Scientist: The target is an HNH endonuclease, or possibly one domain of it: MAKDWAEWFYQSQAWKNTRAAYIVHAGGYCERCRREVERGKRSLADMKPIKIVHHKIYLTPENINDPTVSLSFDNLEGVCEEHHNREHKAGKGKRYRFDERGQPVPL

The starting binder is a nanobody, numbered sequentially along its chain: EVQLLESGGGLVQPGGSLRLSCAASGRSISGMAMAWFRQAPGKERELVSEILISGATLYADSVKGRFTISRDNSKNTLYLQMNSLKPEDTAVYYCNAPGLASNQPVYYWGQGTLVTVSS

Modelled complex:
Amino acid sequence: MAKDWAEWFYQSQAWKNTRAAYIVHAGGYCERCRREVERGKRSLADMKPIKIVHHKIYLTPENINDPTVSLSFDNLEGVCEEHHNREHKAGKGKRYRFDERGQPVPL
Amino acid sequence: EVQLLESGGGLVQPGGSLRLSCAASGRSISGMAMAWFRQAPGKERELVSEILISGATLYADSVKGRFTISRDNSKNTLYLQMNSLKPEDTAVYYCNAPGLASNQPVYYWGQGTLVTVSS
Repeated sequence: MAKDWAEWFYQSQAWKNTRAAYIVHAGGYCERCRREVERGKRSLADMKPIKIVHHKIYLTPENINDPTVSLSFDNLEGVCEEHHNREHKAGKGKRYRFDERGQPVPL
Repeated sequence: EVQLLESGGGLVQPGGSLRLSCAASGRSISGMAMAWFRQAPGKERELVSEILISGATLYADSVKGRFTISRDNSKNTLYLQMNSLKPEDTAVYYCNAPGLASNQPVYYWGQGTLVTVSS
């Protein structure tokens, strides 16, 4: 879900215009599906349209006002709902904890 | 806005070849990713081949090695060279490109051209 400090950005016309232009620039179809097709893991017939455009370098309160980070095509990726859901599940819970020495150990 | 018009379909025997054309108007194709889809009777429309703005190409496994997507920017035309045709390739073939309409992403489609592969 969007953070309160970022909501103004995702509602902005600049973002909406950038997102729409990026979807066309990327060819309309999920960029991760394409990589799976290139790797032989997905049939081209199973290409899915872009549903979410997200930032490769995550936005922060400090960089959101820098359009070379927040609006640059180089920092964007278009993904389908399937790949978006995979990424959110993988990133939601920690797969490890830190012990009293600060070392990562599996949960 | 872009208009797409396919041509070059027809009846051909197994093993034969056809070249499909997709003439674009209203916009230059040099800045567009484009694709060929096909729809066989009773089946859903499926992506056959894609060419990206970079020139990178992708193919469905069922056509890889037999079909070649290309474009000629001077003629504003996308092509699909189809060799070693099989009865399974029988379908209406559609040209496709994404674009913007009223600042919203949309997909533009041609009307299609029929390819029939039969003895």

Where do they meet?

Colleague: On a largely helical patch of the target. The binder's CDR3 covers target Ala20, Ile23, Val24 and the Gly27–Tyr29 loop. CDR2 meets His25, Arg34, Glu38 and Leu44, while framework residues reach Tyr29, Leu44 and Met47. Every structure and binding outcome here is a computer prediction, with nothing measured.

Scientist: In the first trial, does Gly31→Thr in the binder leave binding intact?

Colleague: Yes, and it improves predicted binding. Neither residue at this CDR1 position keeps a steady hold on the target, so contacts don't explain the gain. Threonine may restrict a flexible loop. Thr31 joins the running best.

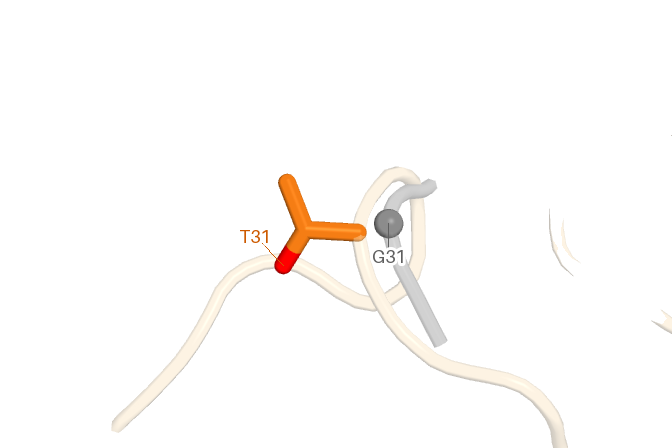
Gly31→Thr, with no target residue near enough to draw; close-ups show old side chains in gray, new ones in orange and target residues in blue. Dashes in these pictures mark polar contacts in a single prediction; only those that persist from model to model count as bonds in the text.

Scientist: Comment on whether Gly99→Asp with Tyr107→Trp favours or disfavours binding.

Colleague: The pair strongly disfavours predicted binding. In CDR3, Gly99 grazes target Val24, and Tyr107 rests on target Gly28, hydrogen-bonding to its backbone. The variant has no reliable placement. A charge beside valine or the loss of tyrosine's hydroxyl could be responsible.

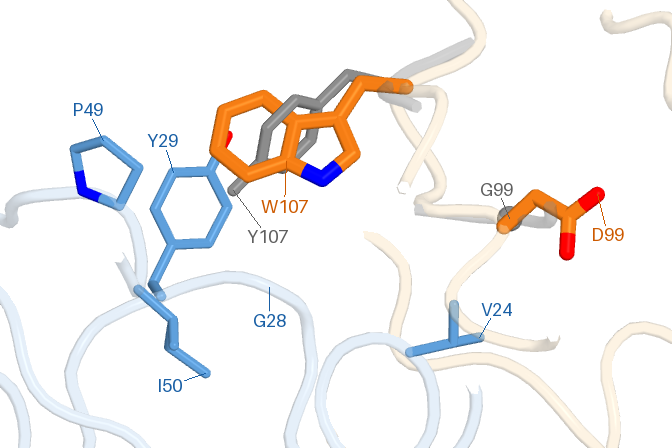
Gly99→Asp and Tyr107→Trp, overlaid on the earlier pose near target Val24, Gly28 and Tyr29.

Scientist: What's the effect of Glu50→His, Gly99→Tyr and Tyr107→His?

Colleague: Negative, and heavily so in the prediction. Glu50 in CDR2 forms a salt bridge with target Arg34, which histidine cannot replace. The same two CDR3 positions change as well, and no convincing complex emerges, so the blame can't be divided.

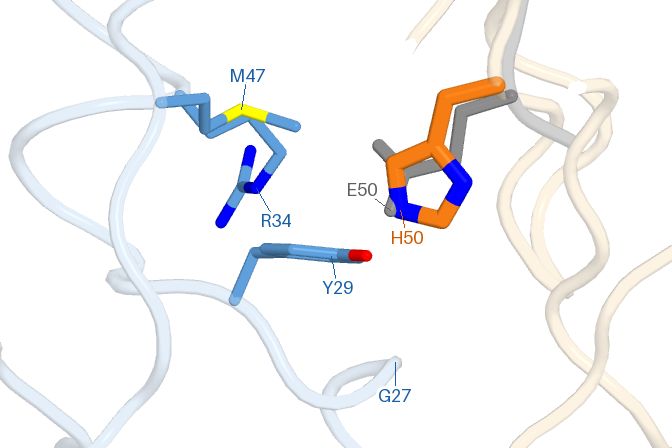
Glu50→His beside target Tyr29, Arg34 and Met47.

Scientist: Would Leu52→Tyr with Leu58→Phe bind any differently from the running best?

Colleague: Yes, it is expected to bind far more weakly. Both CDR2 leucines lie against target Arg34, and Leu58 also reaches Val37 and Leu44. Two rigid rings may crowd that surface, though the variant's position is too uncertain to tell.

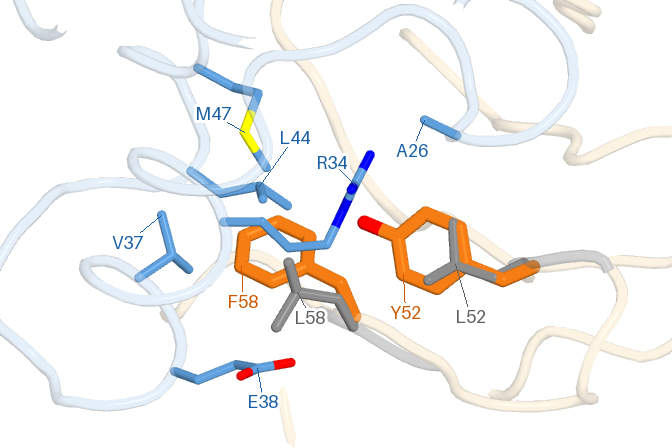
Leu52→Tyr and Leu58→Phe, overlaid on the earlier pose near target Arg34, Val37 and Leu44.

Scientist: Does Pro98→Asp improve recognition of the target?

Colleague: No, predicted recognition worsens sharply. Pro98 in CDR3 nestles against target Val24 and Gly27, whereas the aspartate variant finds no settled fit. Burying a carboxylate there would probably cost hydration without supplying a partner for its charge.

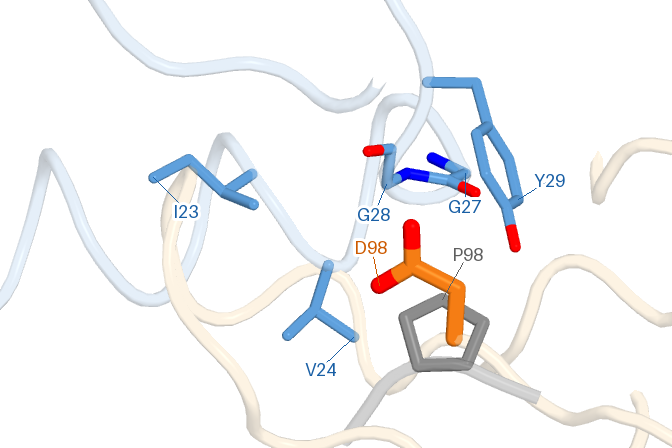
Pro98→Asp, overlaid on the earlier pose near target Val24 and Gly27.

Scientist: Does the variant with only Gly99→Tyr bind more tightly than the running best?

Colleague: No, computed binding is much weaker. Glycine only brushes target Val24, yet this substitution alone leaves the docking uncertain. I infer that the loop needs either the space or the backbone angles that glycine allows.

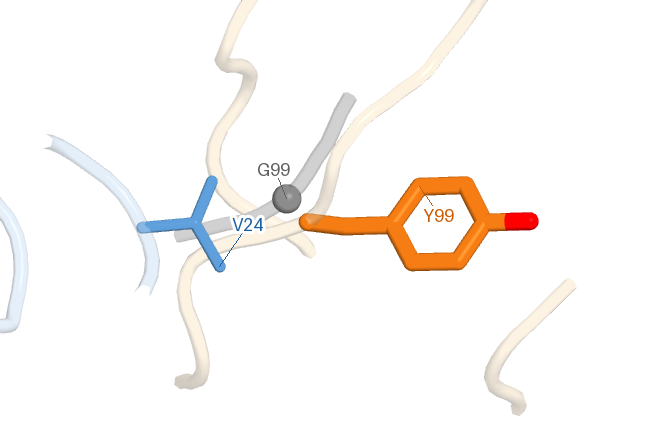
Gly99→Tyr beside target Val24.

Scientist: Do Pro98→Val and Tyr107→Arg leave binding intact?

Colleague: No, they severely impair predicted binding, and no dependable arrangement remains. Valine keeps nonpolar character by target Val24 and Gly27, but its branching may suit the loop poorly. Arginine replaces the ring on target Gly28 with a flexible, charged chain. Either could matter.

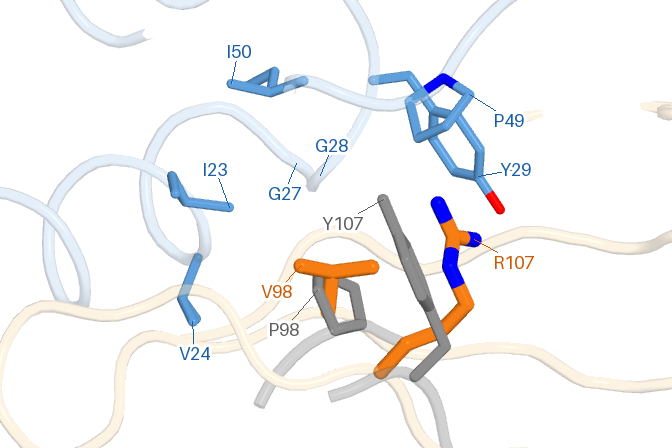
Pro98→Val and Tyr107→Arg, overlaid on the earlier pose near target Val24, Gly27 and Gly28.

Scientist: Does Leu100→Phe favour or disfavour binding?

Colleague: It greatly disfavours binding in the model. Leu100 in CDR3 sits against Ala20 and Val24, one turn apart on a target helix. Phenylalanine is hydrophobic too, but yields no credible complex, suggesting that size and shape matter on this patch.

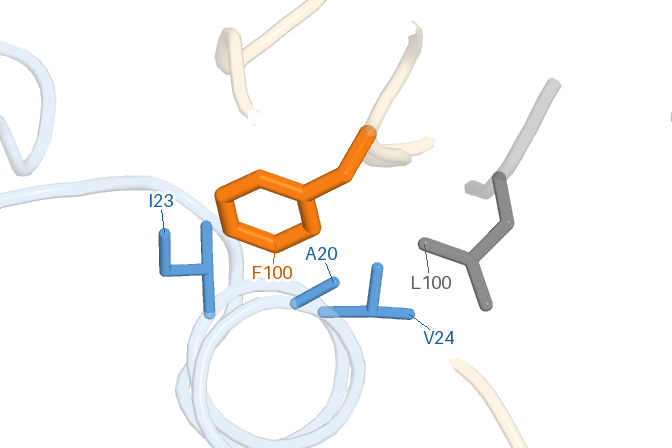
Leu100→Phe, overlaid on the earlier pose near target Ala20, Ile23 and Val24.

Scientist: What's the effect of Gly99→Ser with Leu100→Tyr?

Colleague: Strongly negative, as predicted binding goes. The variant has no clear footing on target Ala20 and Val24. That fits a dislike of rings at binder position 100, so it says little about serine itself.

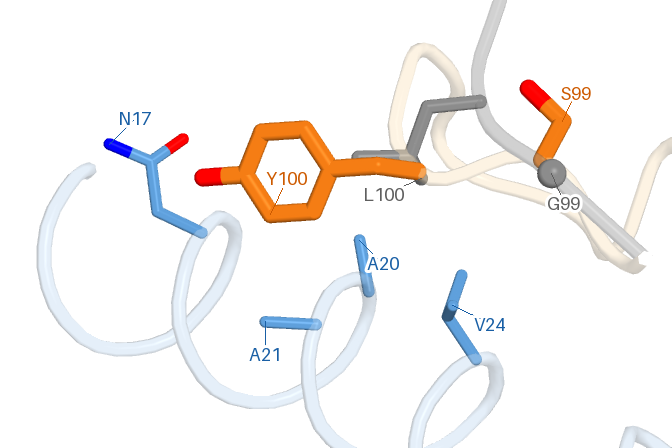
Gly99→Ser and Leu100→Tyr near target Ala20, Ala21 and Val24.

Scientist: Would Leu52→Lys with Gly99→Trp bind any differently?

Colleague: Yes, far more weakly by prediction, with no trustworthy orientation. Lysine puts a positive charge where leucine touches the positive target Arg34. Tryptophan adds great bulk by target Val24, at a position that already rejects tyrosine. Both are plausible liabilities.

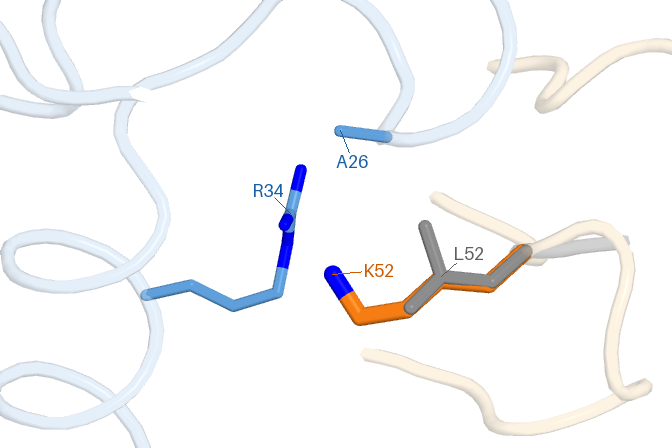
Leu52→Lys, overlaid on the earlier pose near target Ala26 and Arg34.

Scientist: Does Leu52→Tyr on its own improve recognition?

Colleague: No, modelled recognition is much worse. Leucine's contact with target Arg34 gives way to an unresolved interface. Tyrosine can stack on arginine, but perhaps lacks room here. This substitution could account for the earlier loss with Leu58→Phe, leaving phenylalanine's own effect unknown.

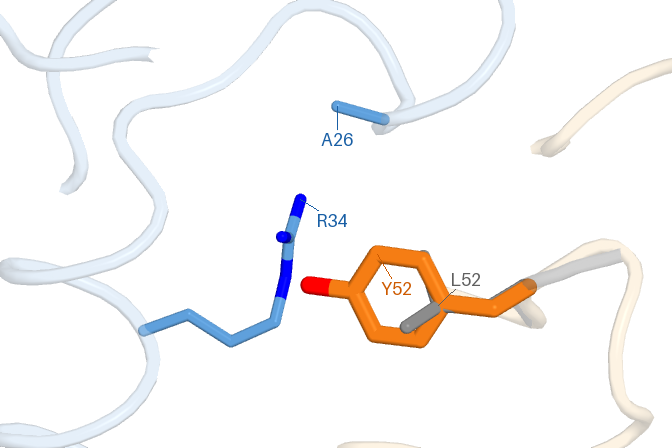
Leu52→Tyr, overlaid on the earlier pose near target Ala26 and Arg34.

Scientist: Does the Leu52→Ile and Asn103→Leu variant bind more tightly?

Colleague: No, it is predicted to bind far more weakly, and cannot be placed reliably. Isoleucine moves the branch point of the side chain facing target Arg34. In CDR3, a greasy leucine replaces the asparagine skimming target Asn17 and Ala20. Their effects aren't separable.

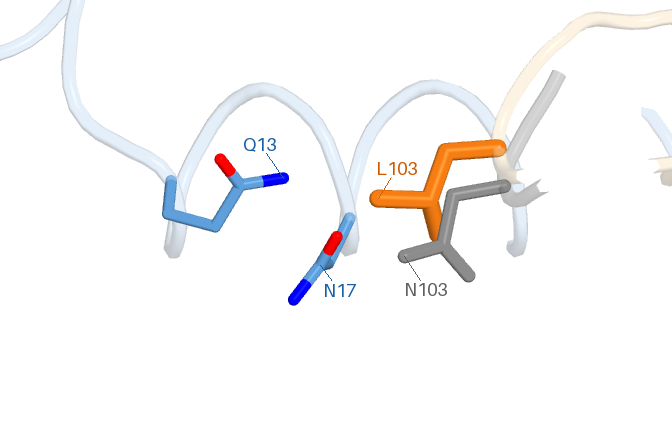
Asn103→Leu near target Gln13 and Asn17.

Scientist: Do Leu52→Ile and Gly99→Arg leave binding intact?

Colleague: No, computed binding suffers badly, and the contacts with target Arg34 and Val24 give way to an uncertain fit. Isoleucine appears in both of these losses, which is suggestive, but replacing Gly99 with a long, charged residue could be enough.

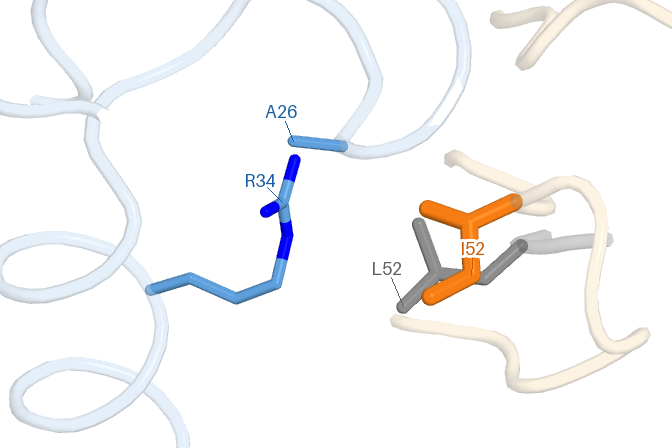
Leu52→Ile beside target Ala26 and Arg34.

Scientist: Comment on Glu50→Trp with Pro98→Trp.

Colleague: Together they strongly disfavour predicted binding. One removes the charge paired with target Arg34, and the other puts a double ring where proline meets target Val24 and Gly27. With no stable placement to inspect, lost pairing and crowding are both inferences.

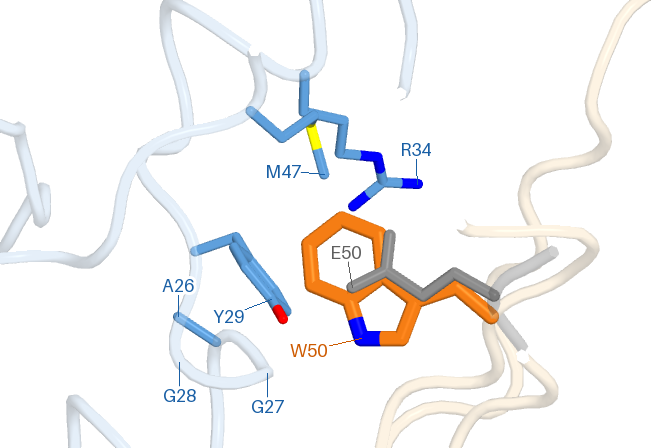
Glu50→Trp near target Tyr29, Arg34 and Met47.

Scientist: What's the effect of Ser54→Arg with Pro105→Met?

Colleague: Positive, according to the prediction. In CDR2, Ser54 has no lasting contact, while arginine just reaches target Asp74. In CDR3, Pro105 lies on target Ala20 and Ile23, and methionine shifts to Ile23 and Val24. Charge attraction or hydrophobic contact might help, but neither is isolated. Both substitutions enter the running best.

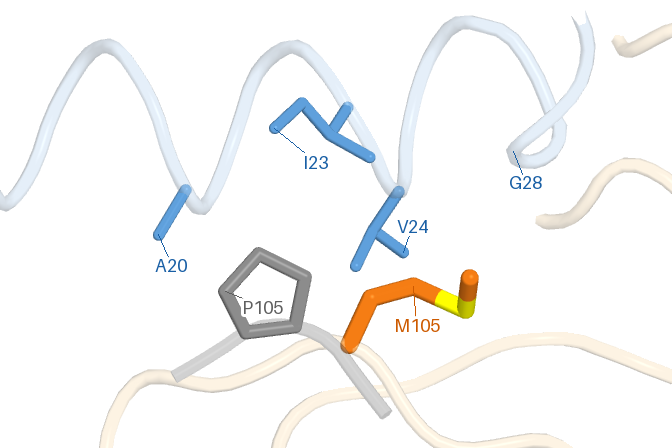
Pro105→Met near target Ala20, Ile23 and Val24.

Scientist: Would Leu52→Met, Leu100→Val and Tyr107→Phe bind any differently from that running best?

Colleague: Yes, much more weakly in the model, though a defined complex persists. Met52 still touches target Arg34. Val100 keeps target Ala20 but trades Val24 for Ile23. Tyr107 by now only skims the target's Gly27–Tyr29 loop, whereas Phe107 settles on Gly28 and Tyr29 and makes a backbone hydrogen bond with target Gln103. Binder Pro98 gains target Gly28, and Met105 swaps target Val24 for Pro49. Uncovering Val24 may outweigh the new contacts, but no single substitution can be blamed.

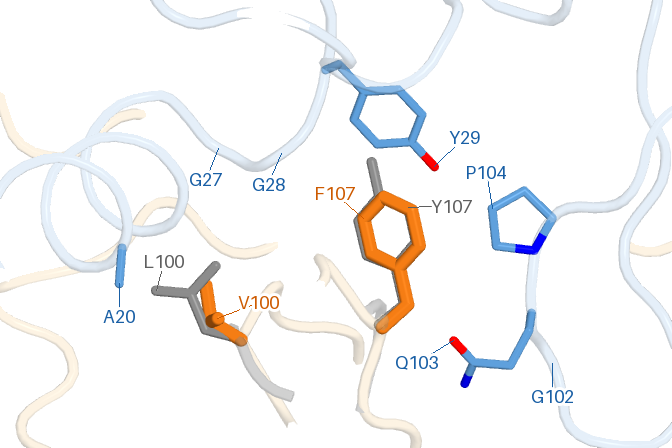
Leu100→Val and Tyr107→Phe near target Ala20, Gly28, Tyr29 and Gln103, with the old binder overlaid on the new pose.

Scientist: Do Pro98→Leu, Asn103→Gly and Met105→Pro improve recognition?

Colleague: Yes, predicted recognition improves greatly. Leu98 keeps proline's partners, target Val24 and Gly27, perhaps filling the space better. Asn103 brushes target Gln13, Lys16, Asn17 and Ala20, while glycine grazes only Ala20 and may ease the loop's turn. The restored Pro105 moves from target Ile23 and Val24 back to Ala20 and Ile23.

CDR2 adjusts too: Ile53 shifts from target His25 to Val24, Arg54 leans on His25, and Leu58 picks up Val37. The credit belongs to the three substitutions jointly, and all are carried forward.

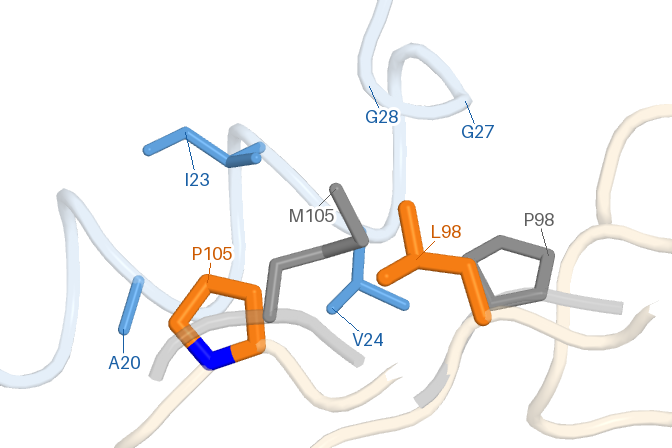
Pro98→Leu and Met105→Pro near target Ala20, Ile23, Val24 and Gly27.

Scientist: Does the Arg54→Ser variant bind more tightly than the running best?

Colleague: No, predicted binding is essentially unchanged. Serine gives up arginine's contact with target His25, so that contact appears dispensable in this design. The running best keeps Arg54.

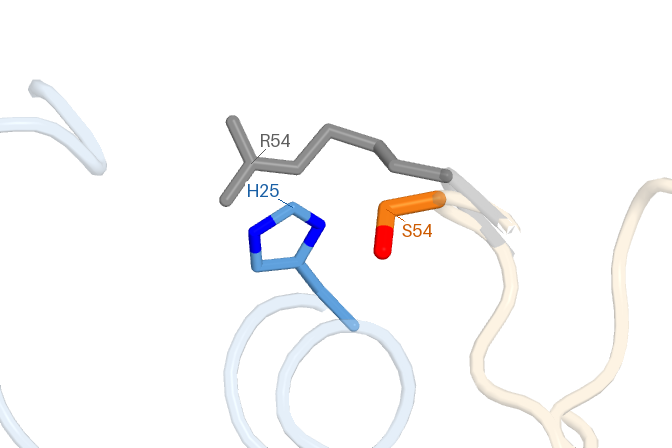
Arg54→Ser beside target His25.

Scientist: Which design is best overall?

Colleague: The one carrying Gly31→Thr, Ser54→Arg, Pro98→Leu and Asn103→Gly. It has a confidently modelled interface and is predicted to bind far better than the start: EVQLLESGGGLVQPGGSLRLSCAASGRSISTMAMAWFRQAPGKERELVSEILIRGATLYADSVKGRFTISRDNSKNTLYLQMNSLKPEDTAVYYCNALGLASGQPVYYWGQGTLVTVSS

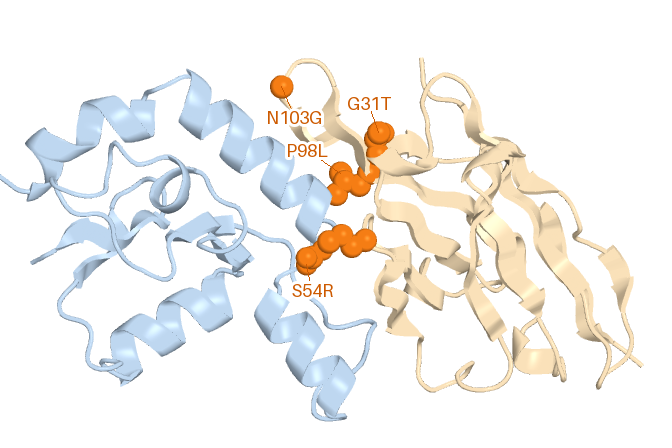
The final complex, with the target in pale blue, the binder in pale orange and side chains that differ from the start as orange spheres.

Scientist: So what does this target want from a binder?

Colleague: The predictions favour moderately sized nonpolar side chains on the target's Ala20–Val24 helix face, supplied by binder Ile53, Leu98, Leu100 and Pro105. Around target Arg34, they favour Leu52 and Leu58 alongside an acidic Glu50, although that salt bridge is never tested alone. Leu58 and framework Leu47 and Ala60 also cover target Leu44.

Elsewhere in the binder, they favour threonine at 31 and glycine at 99, with glycine at 103 supported only in combination. Position 54 accepts arginine or serine. Keeping Tyr107 is prudent, though its replacements all come with other changes. The clearest things to avoid are aspartate at 98 and aromatic bulk: tyrosine at 52 or 99, and phenylalanine at 100.